Student: Here is the target, a DUF2493 domain-containing protein from Flammeovirga: MNHRIMDIINFKNKLIIAGTRYFQNHTMMDSFTKEFIESNNLHQFNTQLVSGGGRGADELGEEFAIRNGFKLKKFLPDWSQGKKAGPLRNKQMAEYATHLICFWDGESPGSKSMIQLARRYGLKYRVVDYKRNRIVEENAGLLFRK

And here is the starting minibinder: QKPVSEMSFEERAEYLQELLGDFDKAARALTRAKRRARASGGSAEGQAEVREAQANKRRAARRVLRFYRENPDVEREADRQNQ

Folding the sequences together gives this model.
Amino acid sequence: MNHRIMDIINFKNKLIIAGTRYFQNHTMMDSFTKEFIESNNLHQFNTQLVSGGGRGADELGEEFAIRNGFKLKKFLPDWSQGKKAGPLRNKQMAEYATHLICFWDGESPGSKSMIQLARRYGLKYRVVDYKRNRIVEENAGLLFRK
Amino acid sequence: QKPVSEMSFEERAEYLQELLGDFDKAARALTRAKRRARASGGSAEGQAEVREAQANKRRAARRVLRFYRENPDVEREADRQNQ
């Protein structure tokens, strides 16, 4: 017997929390991320948080999701792809997501690449320079990402 | 309105959408209240408005969380569809 299951409106917002593997400041994660979430009308029931599964900012973002009641989706690198594993995972996240907050030291190439992907895929994003404790880049993004 | 226990899966999914809409409205109201309170320089009236909006948002969140707790089949399907 065929079971008909009604489509339930999924999270239309998907927020990547990313940054360097050395980022360890929970207070900064909380304050900048909560402000970004509020200013973009995101919340635990309309937003899925997205993690690359790494250390530092990724791990803190996962802990933020748990503390604040967000559903979480992880994109883990396929290490069988060698050096491409991280970049390919980041591309998958940028294709999937609608928003990014990135905690960057101003130098890390991995974080720079993630930010460039956010620009290319039209994500609404915020870049926090955590060494200077300030937002250094922010973009409303294109509202037409499908 | 009939009790959730008497609703079909589809009716419960639609009820969930209503609860989510209520929460979204409460969340936006809190954001507006905070903006007005800042514009008022932190007046007692502005702060009271923020506290009331916070309480409303928390009530709306509890309704959604209770729904998920009482309707785990709907929550599982919503999570599956987010893949």
């Amino acid at each position: 017997m065929n079971h008909r299951i009604m489509d339930i409106i999924n999270f239309k917002n998907k927020l990547i929390i990313a940054g360097t593997r050395y980022f360890q400041n929970h207070t900064m994660m909380d304050s900048f991320t909560k402000e970004f979430i509020e200013s973009n009308n995101l919340h635990q029931f309309n937003t899925q948080l997205v993690s690359g599964g790494g250390r530092g900012a990724d791990e803190l973002g996962e802990e933020f999701a748990i503390r604040n009641g967000f559903k979480l989706k992880k994109f883990l690198p396929d290490w069988s792809q060698g050096k491409k594993a991280g970049p390919l995972r980041n591309k998958q996240m940028a294709e999937y997501a609608t928003h990014l907050i990135c905690f960057w030291d101003g130098e890390s190439p991995g974080s720079k690449s993630m930010i460039q992907l956010a620009r290319r895929y039209g994500l609404k994003y915020r870049v926090v320079d955590y060494k200077r404790n300030r937002i250094v880049e922010e973009n409303a993004g294109l509202l037409f990402r499908k | 309105q009939k009790p959730v226990s008497e609703m079909s899966f589809e009716e419960r999914a639609e009820y969930l959408q209503e609860l989510l809409g209520d929460f979204d409205k409460a969340a936006r109201a809190l954001t507006r209240a905070k903006r007005r309170a800042r514009a008022s320089g932190g007046s007692a009236e502005g702060q009271a408005e923020v506290r009331e909006a916070q309480a409303n948002k928390r009530r709306a969140a509890r309704r959604v969380l209770r729904f998920y707790r009482e309707n785990p089949d709907v929550e599982r399907e919503a999570d599956r569809q987010n893949q």

Where do they meet?

Tutor: The binder's three helices face a site that includes the target's N-terminal helix, around I5 to I9, its stretch from E38 to N46, and K71 and K73. All structures and binding effects here are computed, not measured.

Student: Consider mutating the binder from Q to D at position 81. Does that raise, lower or preserve predicted binding?

Tutor: It lowers it. Q81, in helix 3, grazes target M6 and N10, while D81 grazes only N10. A short, charged side chain may suit this partly hydrophobic spot poorly.

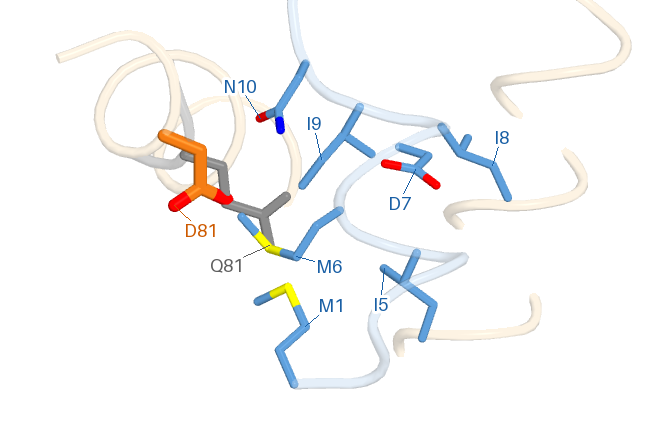
Binder Q to D at position 81 near target M6 and N10, with the old side chain gray, the new one orange and target residues blue. In every panel, a dashed line is a polar contact in that particular model; a bond that most other predictions lack is treated as absent in the text.

Student: Is predicted binding worse or better with E to P at position 77 and N to H at position 82?

Tutor: Far worse. N82 lies against target N10 and F11 and hydrogen-bonds to F11 and Y96, whereas H82 holds no stable contact. The binder shifts and loses its salt bridges to target K71. Neither residue at 77 touches the target steadily, but proline could distort helix 3, so either mutation may be responsible.

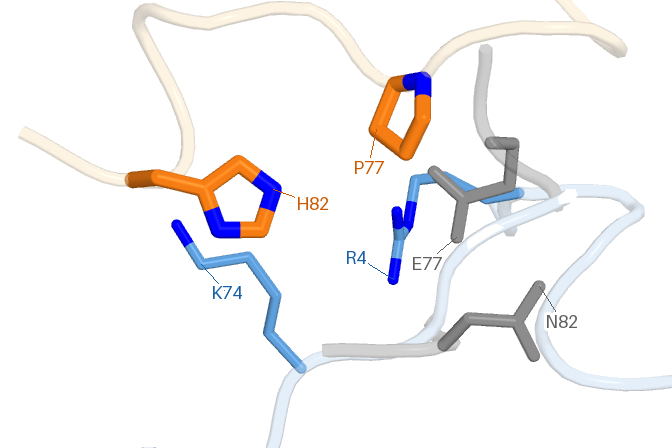
Binder E to P at position 77 and N to H at position 82, with the old binder overlaid on the new pose and target R4 and K74 drawn.

Student: How do K to R at position 34 and N to Q at position 82 change affinity?

Tutor: They are predicted to lower it. Q82 adds hydrogen bonds to target N10 and K73, but in helix 1, the salt bridge from K34 to target E38 fades to a glancing touch. That loss may outweigh the gains.

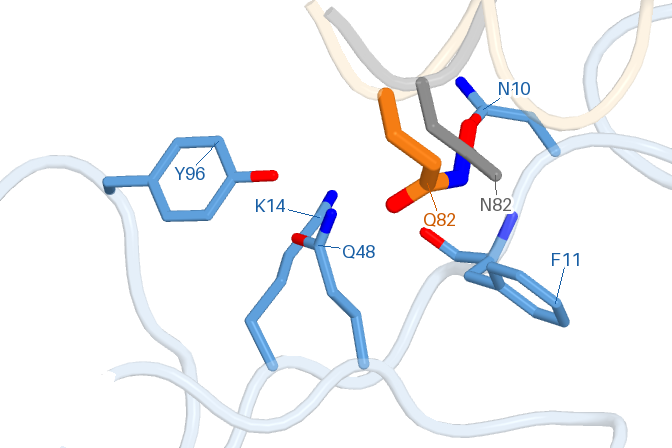
Binder N to Q at position 82 among target N10, F11, Q48 and Y96.

Student: Do E to D at position 10 and L to E at position 20 compromise binding?

Tutor: Yes, severely in the prediction, which finds no reliable placement for the binder. E10 has no stable contact to lose, but L20 rests on target F45. A negative charge beside that ring is a plausible cause, though untested alone.

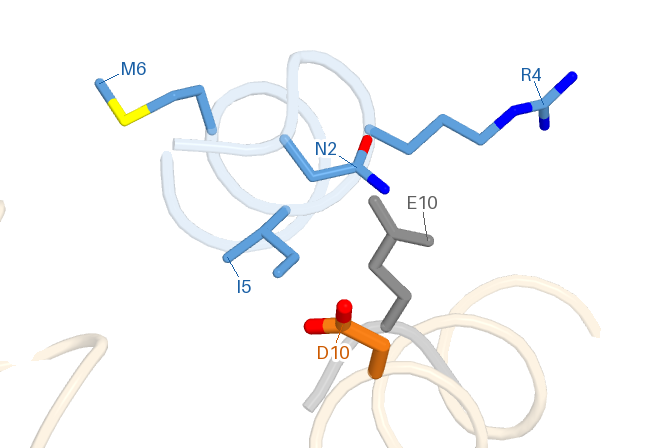
Binder E to D at position 10 near target R4 and I5.

Student: Is it true that L to K at position 20 would leave binding unaffected?

Tutor: No, predicted binding rises, making this the best design so far. K20 still lies against target F45 and adds a hydrogen bond to its backbone. Lysine seems to offer both a greasy stem for the ring and a donor at its tip.

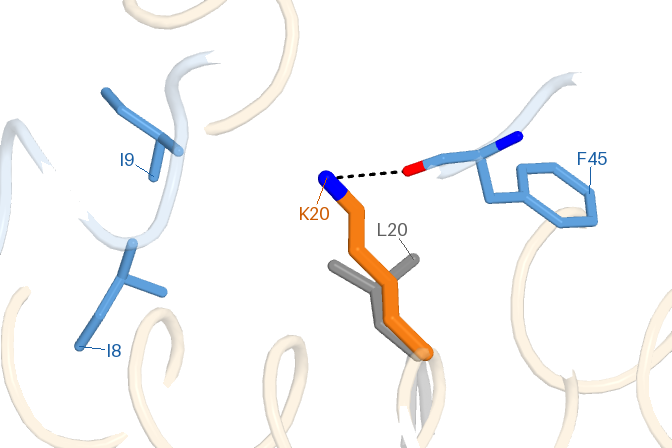
Binder L to K at position 20 beside target I8, I9 and F45.

Student: Keeping K20, consider R to Y at position 28 and L to I at position 65. What happens to predicted binding?

Tutor: It falls sharply. I65, in helix 2, still meets target F45, but Y28 hardly reaches target N41, which R28 lies against. The flexible arginine may fit that polar edge better than a rigid ring.

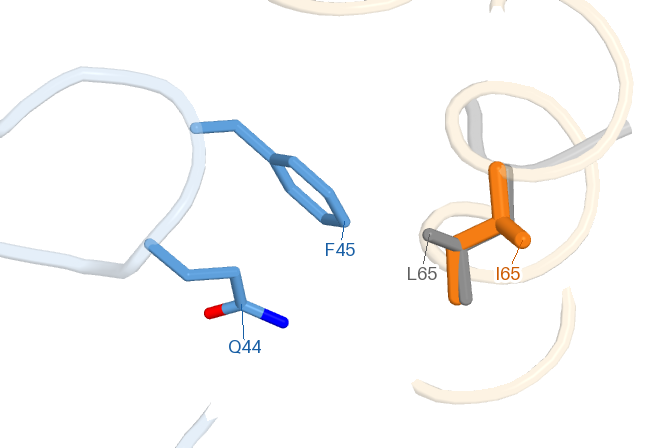
Binder L to I at position 65 beside target Q44 and F45.

Student: Is binding worse or better with E to Q at position 14?

Tutor: Neither, as modelled, so E14 stays. Its salt bridge to target R4 gives way to a light touch on target I8, while binder N82 gains a hydrogen bond to the backbone of target I9. The bridge appears dispensable.

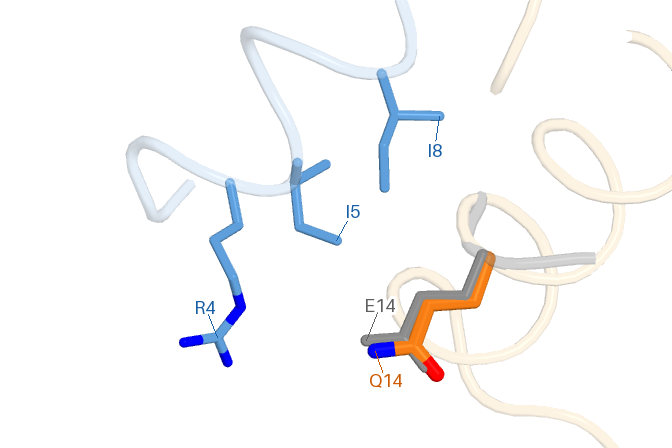
Binder E to Q at position 14 near target R4 and I8.

Student: How do F to L at position 23 and Q to I at position 83 change affinity?

Tutor: The prediction drops steeply. L23 still meets target H43 and F45, but the binder's terminal residue loses its backbone hydrogen bond to target K73. Binder K20 and A61 also leave target F45, and new contacts elsewhere don't compensate. The smaller leucine may unsettle that cluster, though neither mutation is isolated.

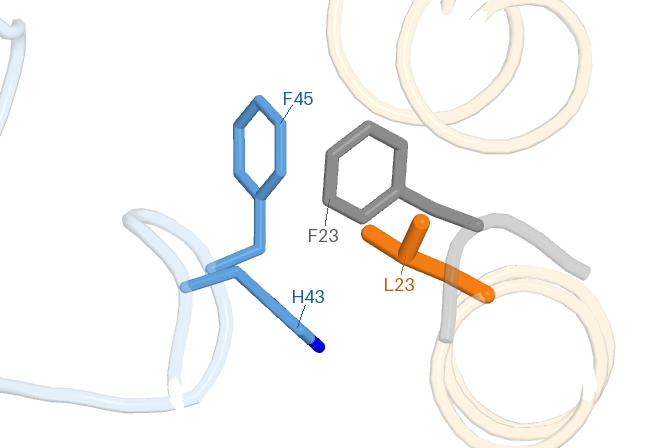
Binder F to L at position 23 beside target H43 and F45.

Student: Do A to K at position 13 and E to Q at position 14 compromise predicted binding?

Tutor: Yes. Since Q14 alone is neutral, suspicion falls on K13. It touches target I9 where A13 touches I5, and binder F9 and E77 lose target M1. A long, charged side chain probably fits badly among these isoleucines.

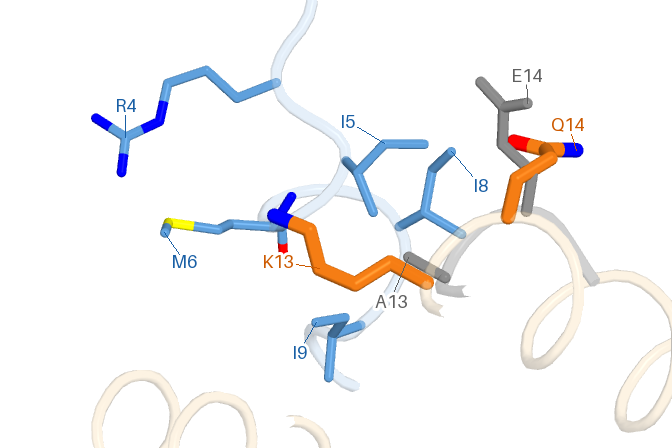
Binder A to K at position 13 and E to Q at position 14 facing target R4, I5, I8 and I9.

Student: Would R to Q at position 28 and E to D at position 77 leave binding unaffected?

Tutor: No, it is expected to drop. Both side chains get shorter: Q28 only brushes target N41, and D77 only brushes target M1 and I9, which E77 lies against in the best design so far. Reach may matter at either position.

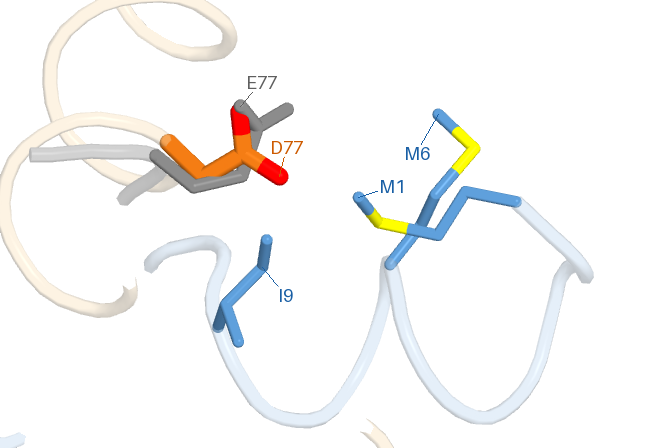
Binder E to D at position 77 near target M1, M6 and I9.

Student: Consider F to Y at position 23 with K to F at position 34. Does predicted binding rise, fall or hold?

Tutor: It falls a long way. Y23 keeps the contacts with target H43 and F45, but uncharged F34 cannot replace the salt bridge to target E38 and makes no lasting contact.

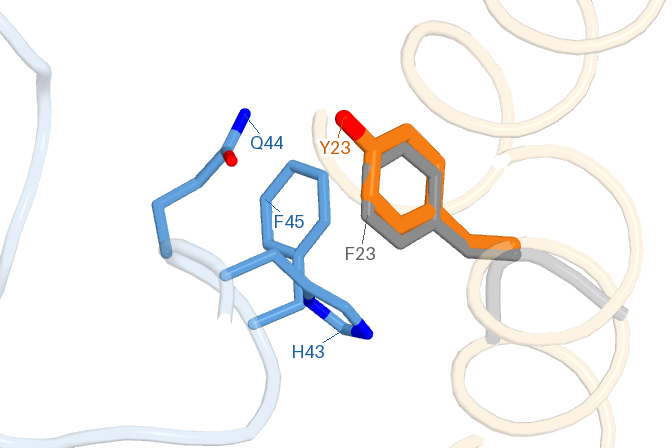
Binder F to Y at position 23 near target H43, Q44 and F45.

Student: Is binding worse or better with only F to Y at position 23?

Tutor: It is predicted to be about the same, so F23 stays. Either ring sits against target H43 and F45. That points to F34, and probably the lost salt bridge, as the previous variant's problem.

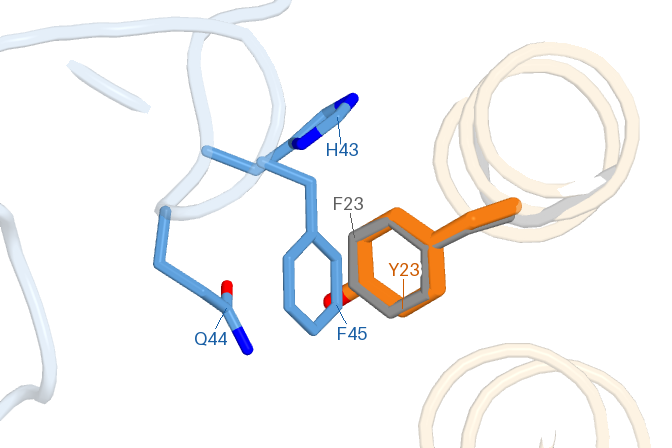
Binder F to Y at position 23, as a single mutation, beside target H43 and F45.

Student: How do A to K at position 61 and Q to V at position 81 change affinity?

Tutor: They raise predicted affinity, giving a new best design so far. K61, in helix 2, keeps alanine's contact with target F45, and binder Y68 joins it there. V81 nestles against target M6, I9 and N10, where Q81 meets only M6. Valine plausibly suits that hydrophobic patch, but the credit belongs to the pair.

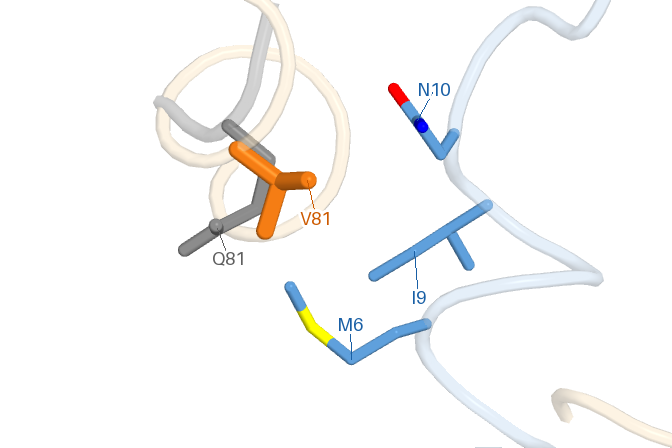
Binder Q to V at position 81 beside target M6, I9 and N10.

Student: With those kept, do A to V at position 13 and Q to A at position 17 compromise binding?

Tutor: No, the prediction improves, and this becomes the best design so far. V13 touches target I5, I8 and I9, where A13 reaches only I5, and A17 keeps glutamine's contact with I8. Together they seem to offer the isoleucines a snug, nonpolar face.

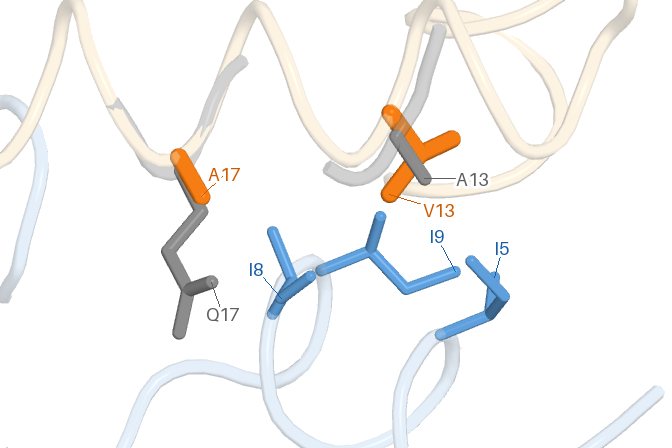
Binder A to V at position 13 and Q to A at position 17 facing target I5, I8 and I9.

Student: Is it true that L to V at position 65 and D to E at position 79 would leave that design's binding unaffected?

Tutor: No, modelled binding drops. The shorter V65 scarcely reaches target F45. E79 keeps the salt bridge to target K71, but binder E75 loses its own. Either loss could matter.

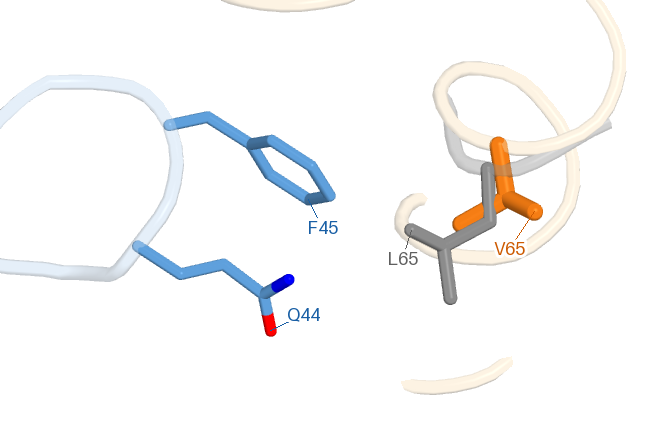
Binder L to V at position 65 near target Q44 and F45.

Student: Consider D to K at position 24 and E to S at position 77. What happens to predicted binding?

Tutor: It falls drastically, with no dependable docked arrangement. D24 hydrogen-bonds to target H43, and E77 rests on target M1. Reversing one charge and shortening the other side chain could disrupt both, but the contacts can't apportion blame.

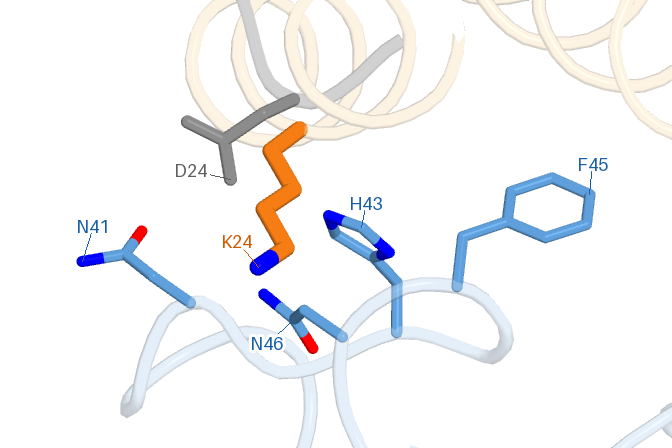
Binder D to K at position 24, overlaid on the earlier design's pose, near target N41, H43 and N46.

Student: Is binding worse or better with E to G at position 14 and A to N at position 27?

Tutor: Neither, by the prediction, so they aren't kept. N27 lies against target H43, which A27 only skims, and hydrogen-bonds to target N41. However, G14 gives up target R4, and binder K20 loses its hydrogen bond to target F45. Gains and losses may cancel.

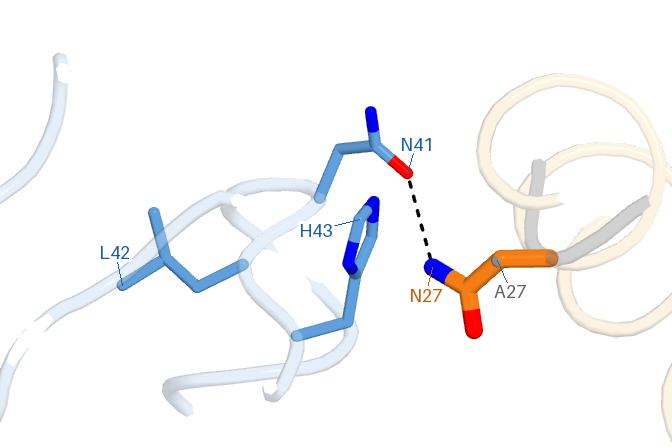
Binder A to N at position 27 beside target N41 and H43.

Student: How do E to I at position 10 and D to Q at position 24 change affinity?

Tutor: They lower the predicted affinity. Like their predecessors, I10 touches target I5 and Q24 hydrogen-bonds to target H43. Binder V13 loses target I9 and binder R28 loses target N41, but other contacts appear, so the cause is unclear.

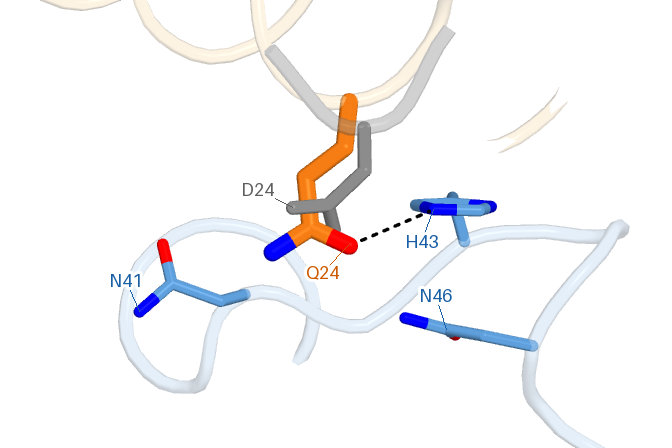
Binder D to Q at position 24 near target N41, H43 and N46.

Student: Do T to H at position 31 and L to I at position 65 compromise binding?

Tutor: No, they roughly match it in the prediction, and aren't kept. H31 settles against target E38, which T31 just grazes, and I65 stays on target F45. Isoleucine seems tolerated here, which suggests Y28 drove the earlier drop involving I65.

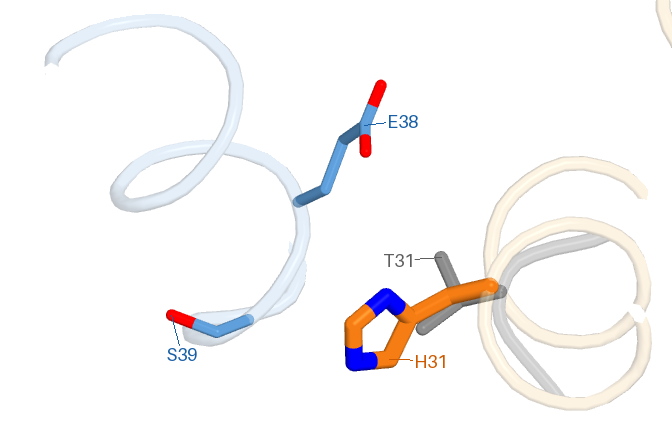
Binder T to H at position 31 beside target E38 and S39.

Student: Which design comes out best overall?

Tutor: The one carrying V13, A17, K20, K61 and V81. It has a confidently modelled interface and is predicted to bind far better than the start: QKPVSEMSFEERVEYLAELKGDFDKAARALTRAKRRARASGGSAEGQAEVREAQANKRRAKRRVLRFYRENPDVEREADRVNQ

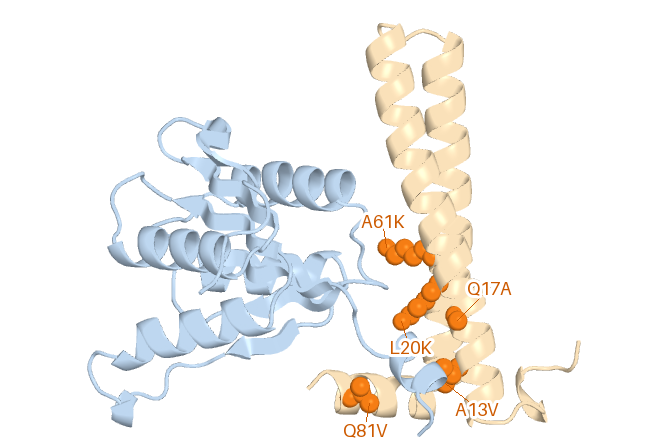
The final complex, with the target pale blue, the binder pale orange and side chains that differ from the start as orange spheres.

Student: So what does this target want from a binder?

Tutor: The predictions favor covering two hydrophobic patches. Target I5, M6, I8 and I9 suit compact, nonpolar binder residues: V13, A17 and V81. Target F45 suits a surround of K20, K61, V64, L65 and Y68, with an aromatic ring at binder position 23 and lysine at 20 also bonding to the target's backbone.

Around those patches, they favor keeping binder K34 for target E38, D24 for H43, R28 for N41, E77 for M1, E75 and D79 for K71, and N82 for the I9 and F11 backbone, though this evidence comes from paired mutations. Binder position 14 looks forgiving.

They disfavor aspartate at binder position 81, lysine at 13 and phenylalanine at 34. More tentatively, avoid glutamate at 20, lysine at 24, proline in helix 3, and shorter side chains at 28, 65 and 77.